# Substitutions in a minibinder against ThiS

The target is the sulfur carrier protein ThiS from Staphylococcus.

Target sequence: MVNTKEVSLMNLNINGDAFEIDRLMTIAELIECLEIEGKRIAIELNGQVIKRSLWPTYTLSDNDQIEILEFVGGG

Starting binder: SDDEDERIIQNFRNFFDRIADRIKRLKKAKKKAKSKDKKKDLKRKIKQEQRVFEEMGDIVDEMVEDEPEAVRNAWREVKDYVRSLQ

A model of the two together, with the target as the first chain:
């Protein structure tokens, strides 16, 4: 029986929590996956602020440490 | 609403507290370090975190630009508070 974990590509840490993804993703794709693409957000990745203009082309790597600041202006 | 404003400010405080906490831990490690090379490396990391704080703060400044004065004033208070922890 094939090990089901072979479909997993990498693990991320997002705001201190483990998050597993099963394909190569950019930051923009991660934001879509988290369903926050319509919100005002800021991204720190591995100790660096990543500008919004870079999100569509910035490819995530295994064990990336990501802090997401999200503006929650909606009651 | 006042409840929404409070949630926004708490979210900013929580996020920036994590950065301040990282800086605090790095400063503590630098104080304990025996090697000149290790102290130099930790000083560089502290400066990197301080730059993150300022860059993220600038982003939040833009985020709240169109918000009511109460929100902008509360954000300024968060910035001052977090800077006092560093």
């Amino acid at each position: 029986m094939v090990n089901t974990k072979e479909v997993s590509l990498m693990n991320l840490n997002i705001n201190g929590d483990a998050f597993e993804i099963d394909r190569l993703m950019t930051i923009a794709e991660l934001i879509e996956c988290l369903e926050i693409e319509g919100k005002r957000i800021a991204i720190e990745l591995n100790g660096q602020v990543i500008k919004r203009s870079l999100w569509p082309t910035y490819t995530l790597s295994d064990n990336d440490q990501i802090e997401i600041l999200e503006f929650v202006g909606g009651g | 609403s006042d409840d929404e404003d409070e949630r926004i400010i708490q979210n900013f405080r929580n996020f920036f507290d994590r950065i301040a906490d990282r800086i605090k831990r790095l400063k503590k490690a630098k104080k304990k370090a025996k090697s000149k090379d290790k102290k130099k490396d930790l000083k560089r990391k502290i400066k990197q975190e301080q730059r993150v704080f300022e860059e993220m703060g600038d982003i939040v400044d833009e985020m709240v630009e169109d918000e009511p004065e109460a929100v902008r004033n509360a954000w300024r208070e968060v910035k001052d508070y977090v800077r006092s922890l560093q």

All structures and binding outcomes described here are computed predictions, not measurements.

## 1. E4D, I8L and M56F

With E4D, I8L and M56F, predicted affinity decreases relative to the starting design, the initial incumbent. On the binder's first helix, Glu4 grazes the target's tail and Ile8 rests against target Phe71 and Gly73; on the second, Met56 covers target Ala42, Ile43, Glu44 and Val49. The variant has no reliably modelled position. A rigid ring may fit poorly where flexible methionine sat, but that substitution is not isolated.

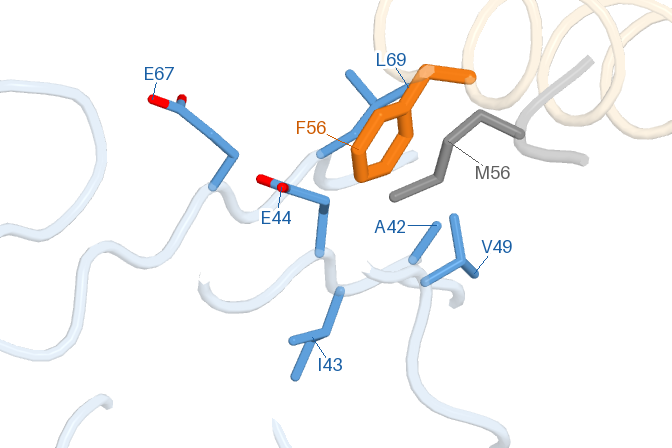
M56F near target Ala42, Glu44 and Val49, with the old side chain gray, the new one orange and target residues blue. Dashes in these pictures mark polar contacts in a single prediction; some don't hold up in repeat predictions, and the text doesn't count them.

## 2. F15R and M63V

The design carrying F15R and M63V is far inferior by the score. In the incumbent, Phe15 lies across target strand residues Glu67, Ile68 and Leu69, while Met63 meets target Arg40, Ile41 and Phe71. Introducing a charge at one site and shortening the other plausibly disrupts nonpolar packing, although no dependable complex is available to show it.

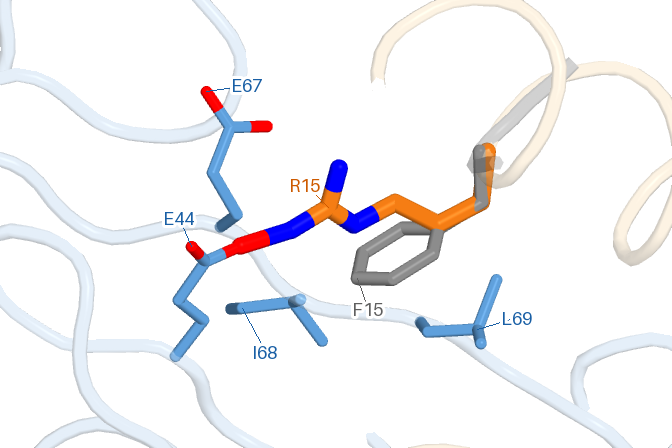
F15R beside target Glu67, Ile68 and Leu69.

## 3. I8V, N11S and I59V

Together, I8V, N11S and I59V underperform in silico. Binder Asn11 hydrogen-bonds to the backbone of target Glu70, Ile8 touches target Phe71 and Gly73, and Ile59 touches target Ala42. Each replacement is shorter and may fail to reach its partner, though the new contacts are uncertain.

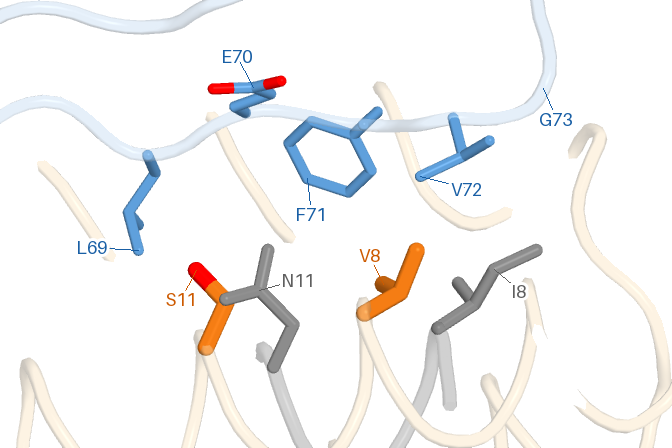
I8V and N11S near target Glu70, Phe71 and Gly73.

## 4. E4S and F12M

E4S with F12M leaves predicted affinity essentially unchanged, and the incumbent stays. Binder Ser4, like the glutamate, only brushes the target, and Met12 skims target Leu69 and Phe71, against which Phe12 was packed. Binder Asn11 loses its hydrogen bond, while Val64 gains contact with target Phe71, perhaps in compensation.

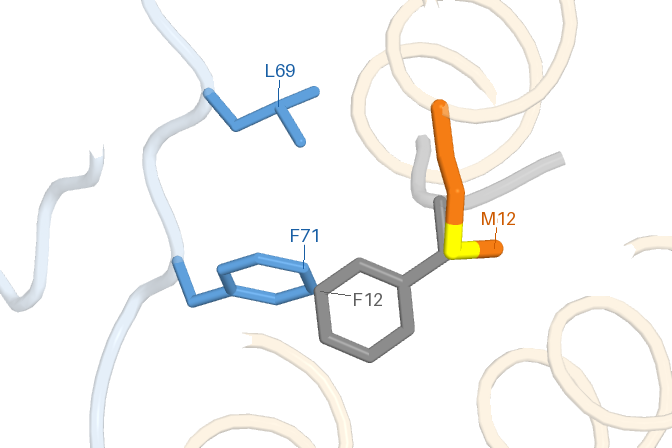
F12M beside target Leu69 and Phe71.

## 5. V60T and M63H

The pair V60T and M63H comes out ahead in the prediction and is carried forward. Binder Val60 scarcely reached target Leu69, whereas Thr60 sits against target Phe71. His63 keeps methionine's backbone hydrogen bond to target Arg40 and adds another bond to that residue, as its polar ring allows.

Elsewhere, binder Met56 gains target Leu69 and Ile59 gains target Phe71, which binder Phe12 and Glu67 respectively give up. Either the added bond or the repacking could account for the improvement.

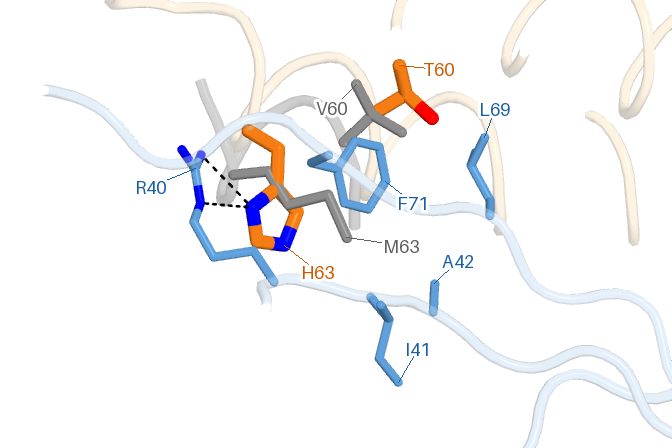
M63H and V60T near target Arg40, Leu69 and Phe71.

## 6. I59F and E62F

Predicted affinity decreases sharply when I59F and E62F are added to the new incumbent. Binder Ile59 fits against target Ala42 and Phe71, while Glu62 has no persistent partner. A ring at 59 may crowd the site, but the variant cannot be placed reliably, and an effect of Phe62 cannot be excluded.

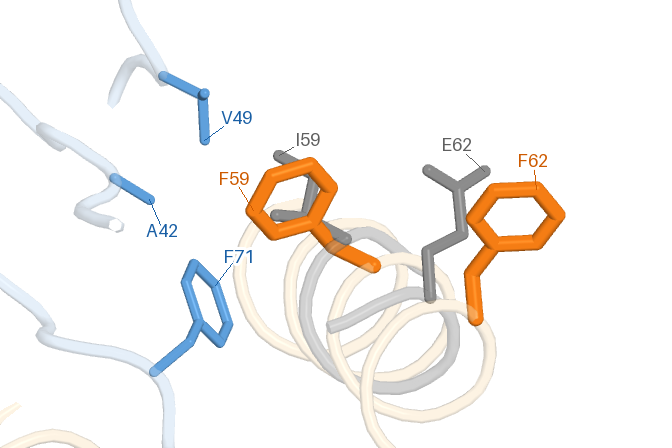
I59F and E62F with target Ala42, Val49 and Phe71.

## 7. N11S, Q48R and E67S

The combination N11S, Q48R and E67S is computed to be strongly unfavorable. Binder Asn11 and Gln48 bond to the target backbone at Glu70 and Gly47, respectively, and the binder's loop residue Glu67 forms a salt bridge with target Arg40. Disturbing these polar links together may explain why no convincing complex emerges.

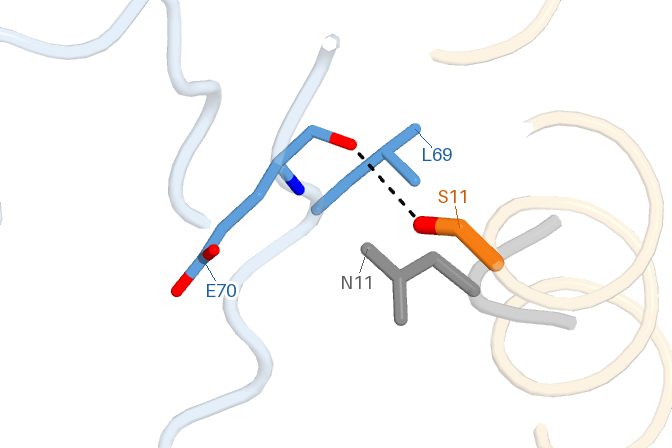
N11S beside target Leu69 and Glu70.

## 8. M56Q

M56Q alone falls far behind in the prediction. Binder Met56 occupies a nonpolar patch formed by target Ala42, Val49 and Leu69. The variant's placement is unresolved, but glutamine is similar in size, so the likely cost is burying an amide without hydrogen-bond partners.

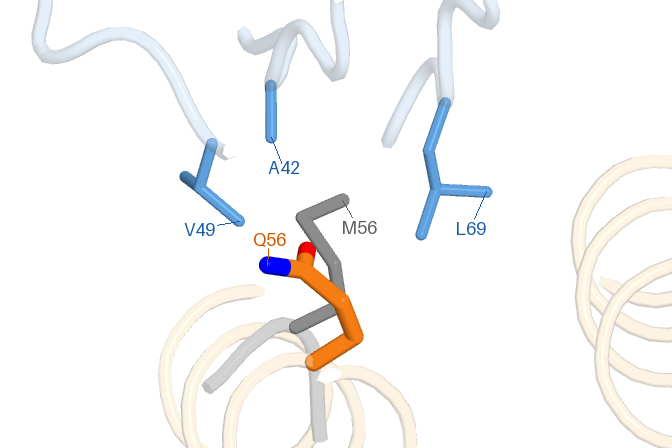
M56Q overlaid on the incumbent's pose, with target Ala42, Val49 and Leu69.

## 9. F12Y and I59V

F12Y with I59V underperforms by a wide margin in silico, leaving the binding geometry undefined. Both original residues contact target Phe71, and Ile59 also meets target Ala42. The added hydroxyl may be hard to bury, and the smaller valine may leave a gap; their effects cannot be separated.

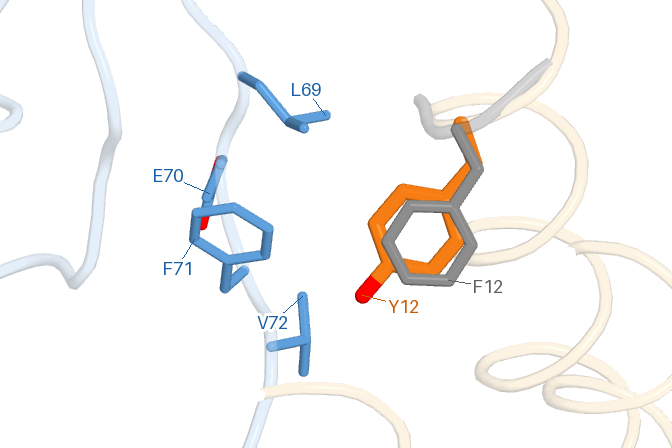
F12Y near target Leu69 and Phe71.

## 10. Q48H

The Q48H design is inferior by the score. On the second helix, Gln48 hydrogen-bonds to the backbone of target loop residue Gly47, whereas His48 makes no lasting contact. Binder His63 also loses a hydrogen bond to target Arg40. Histidine probably cannot reproduce the reach and orientation of glutamine's amide.

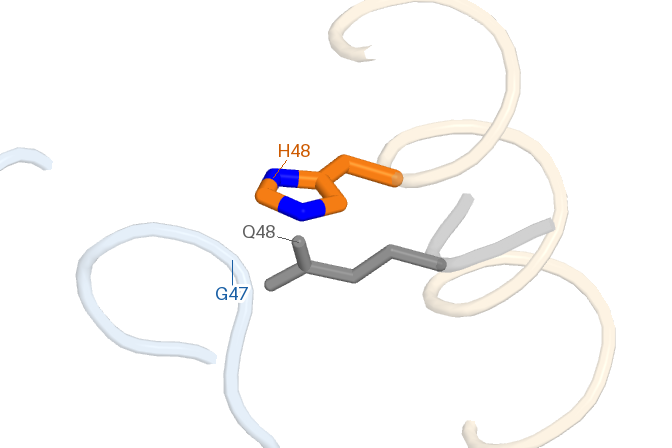
Q48H beside target Gly47.

## 11. E67D

With E67D in the binder's loop, predicted affinity decreases greatly. The original glutamate pairs with target Arg40. Aspartate keeps the charge but is one methylene shorter, suggesting that the salt bridge depends on reach, although the new geometry is too uncertain to confirm this.

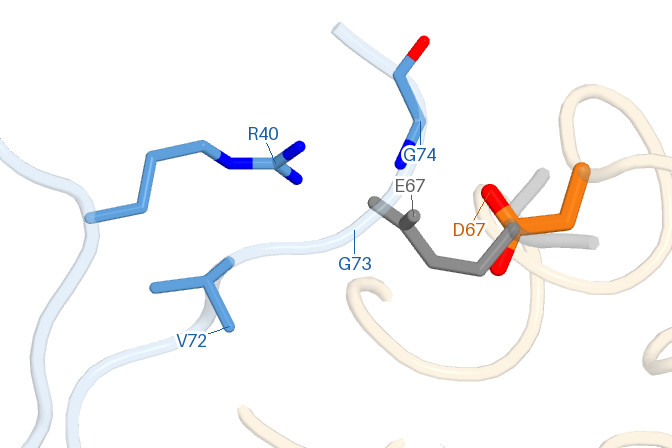
Binder E67D near target Arg40 and Gly73.

## 12. I8Y

I8Y is computed to be unfavorable. In the incumbent, Ile8 touches target Val72; Tyr8 keeps that contact and adds target Phe71, but binder Asn11 loses its bond to the backbone of target Glu70. The bulky ring appears to gain packing at the expense of a neighboring polar interaction.

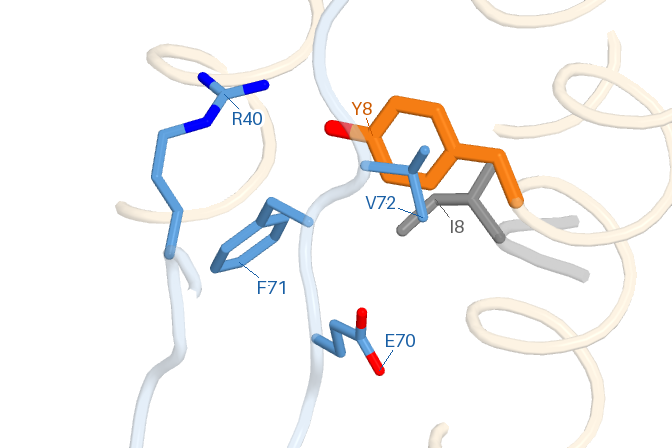
I8Y with target Glu70, Phe71 and Val72.

## 13. N11S, F15M and H63M

Combining N11S, F15M and H63M puts the design well behind in the prediction, with no trustworthy arrangement of the chains. The substitutions shorten the partner of target Glu70, remove the ring lying on the target strand, and withdraw the histidine bonded to target Arg40. Any of these could contribute to the large loss.

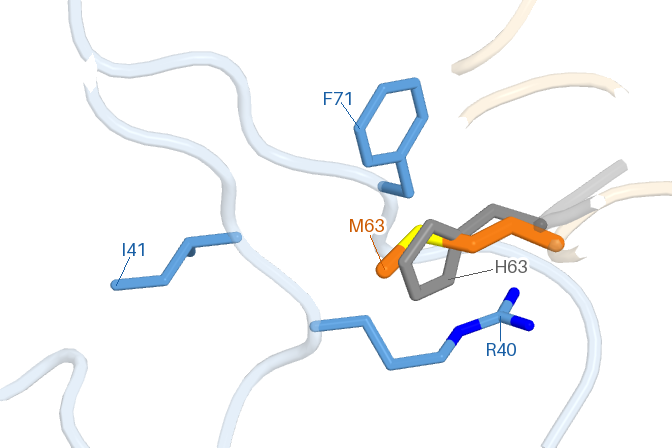
H63M near target Arg40, Ile41 and Phe71.

## 14. R22Q, E55W and H63Q

By the score, R22Q, E55W and H63Q give a far inferior design. In the incumbent, Arg22 pairs with target Glu44, Glu55 leans on target Val49, and His63 bonds to target Arg40. Lost charge, added bulk and altered hydrogen bonding are all possible causes, and the poorly defined complex cannot distinguish them.

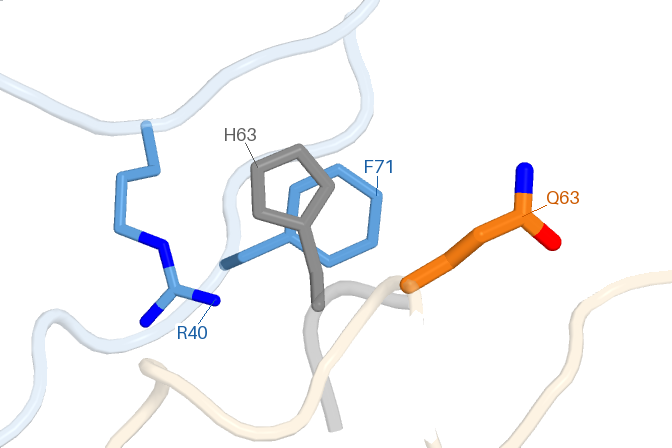
H63Q superimposed on the incumbent's pose, with target Arg40 and Phe71.

## 15. R18D

R18D comes out about level in the prediction and is not retained. Binder Arg18 touches target Asn15 and forms a salt bridge with target Glu67; Asp18 does neither. Binder Phe15 meanwhile exchanges target Ile68 for Glu44. Tolerance of a charge reversal suggests that this bridge contributes little, as is common for ion pairs exposed to water.

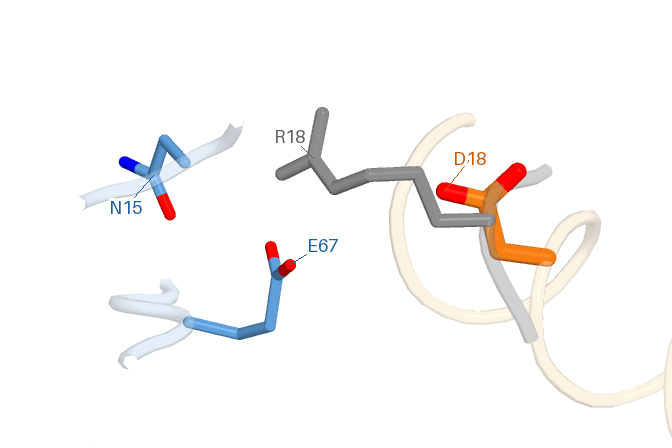
R18D near target Asn15 and Glu67.

## 16. I8Q

Predicted affinity increases greatly with I8Q, and this design becomes the incumbent. Where Ile8 only touched target Val72, Gln8 lies against target Phe71 and Val72 and hydrogen-bonds to the target backbone at Glu70 and Val72. An amide can both donate and accept hydrogen bonds, which probably suits this stretch of backbone better than aliphatic side chains or bulky tyrosine. The gain comes despite binder His63 losing its packing against target Arg40.

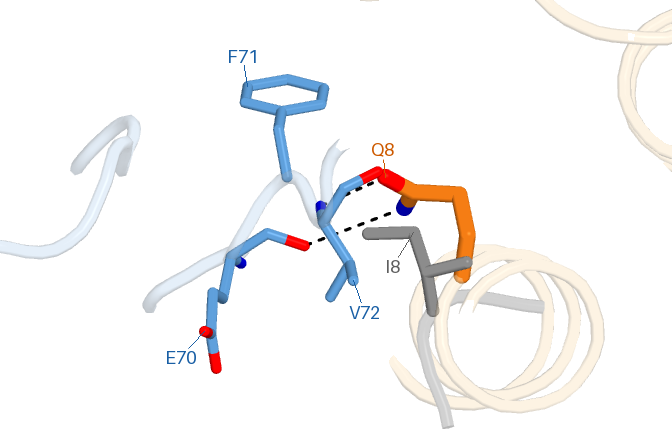
I8Q beside target Glu70, Phe71 and Val72.

## 17. F15N

F15N underperforms severely in silico. Binder Phe15 covers the target strand from Glu67 to Leu69, and with asparagine no credible docking remains. This isolated substitution suggests that the site needs a broad nonpolar surface, which a small amide cannot supply.

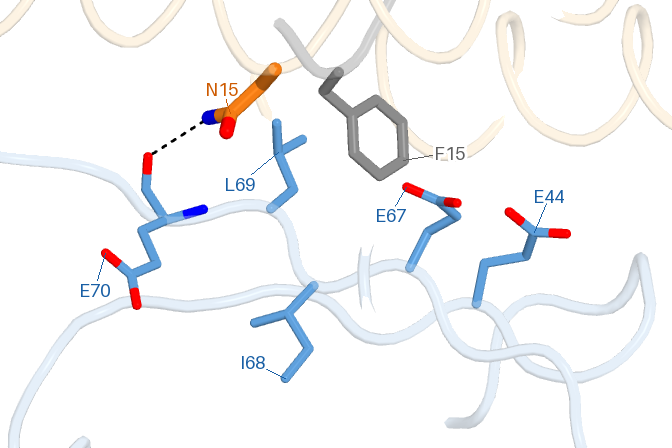
F15N with target Glu67, Ile68 and Leu69.

## 18. Q10A, Q50F and G57S

The design with Q10A, Q50F and G57S is superior by the score, and all three are kept. None of these positions steadily contacts the target before or after. Binder Arg22 loses a salt bridge to target Glu67, and Gln48 loses packing against target Gly47, so the contacts do not explain the gain. Alanine at 10 and the removal of glycine at 57 might stabilize the helices.

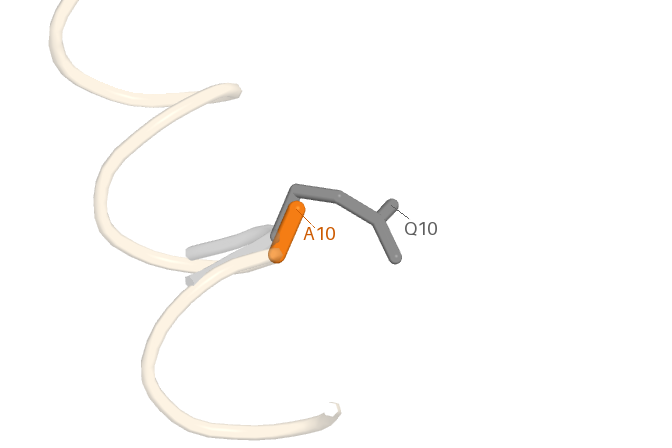
Q10A, with no target residue near enough to be drawn.

## 19. R7A, F15D and R22S

R7A, F15D and R22S together are computed to be highly unfavorable. Binder Arg7 and Arg22 form salt bridges with target Glu70 and Glu44, respectively. The substitutions remove both positive charges and replace the Phe15 ring with a carboxylate near target Glu67. Lost packing and repulsion are plausible causes, though the variant's contacts cannot be assigned.

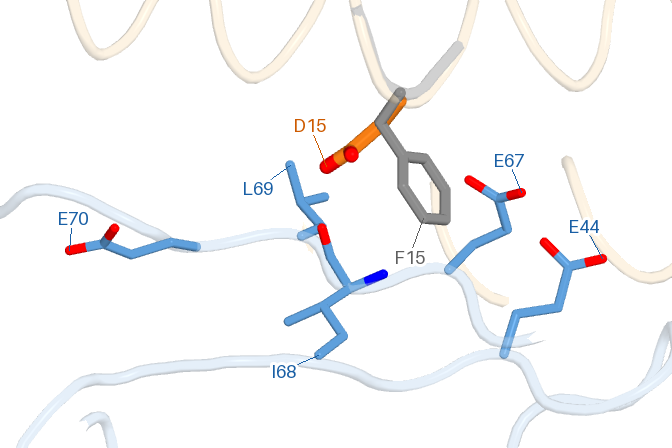
F15D placed on the incumbent's pose, with target Glu44, Glu67 and Leu69.

## The resulting binder and the target's preferences

The best design is design 18, which carries I8Q, Q10A, Q50F, G57S, V60T and M63H. It far outperforms the starting binder in silico, and its interface is modelled with confidence.

Final sequence: SDDEDERQIANFRNFFDRIADRIKRLKKAKKKAKSKDKKKDLKRKIKQEFRVFEEMSDITDEHVEDEPEAVRNAWREVKDYVRSLQ

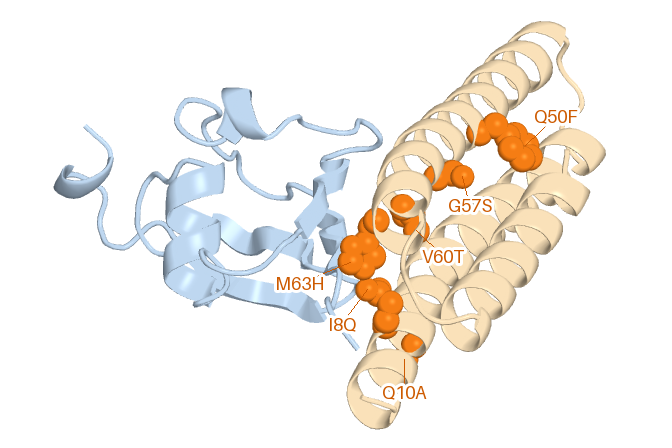
The final complex, with the target pale blue, the binder pale orange and side chains that differ from the start as orange spheres.

The predictions favor a largely nonpolar center: an aromatic ring at binder position 15 over target residues 67 to 69, methionine at 56 against target Ala42, Val49 and Leu69, and Phe12, Ile59 and Thr60 around target Phe71. Around this center they favor amides that reach the target backbone, namely binder Gln8, Asn11 and Gln48, with the clearest support for the two glutamines. Target Arg40 is best served by a full-length glutamate at binder position 67 and by His63, whose benefit appears only jointly with Thr60.

The predictions disfavor polar replacements at binder positions 15 and 56, tyrosine at 8, histidine at 48 and a shorter acid at 67. Resizing Ile59 or shortening Asn11 also looks risky, although these are tested only in combinations. The binder's Arg18 salt bridge appears dispensable, so the computed priorities are nonpolar coverage of the target's strands and polar side chains of the right length to meet its backbone and Arg40.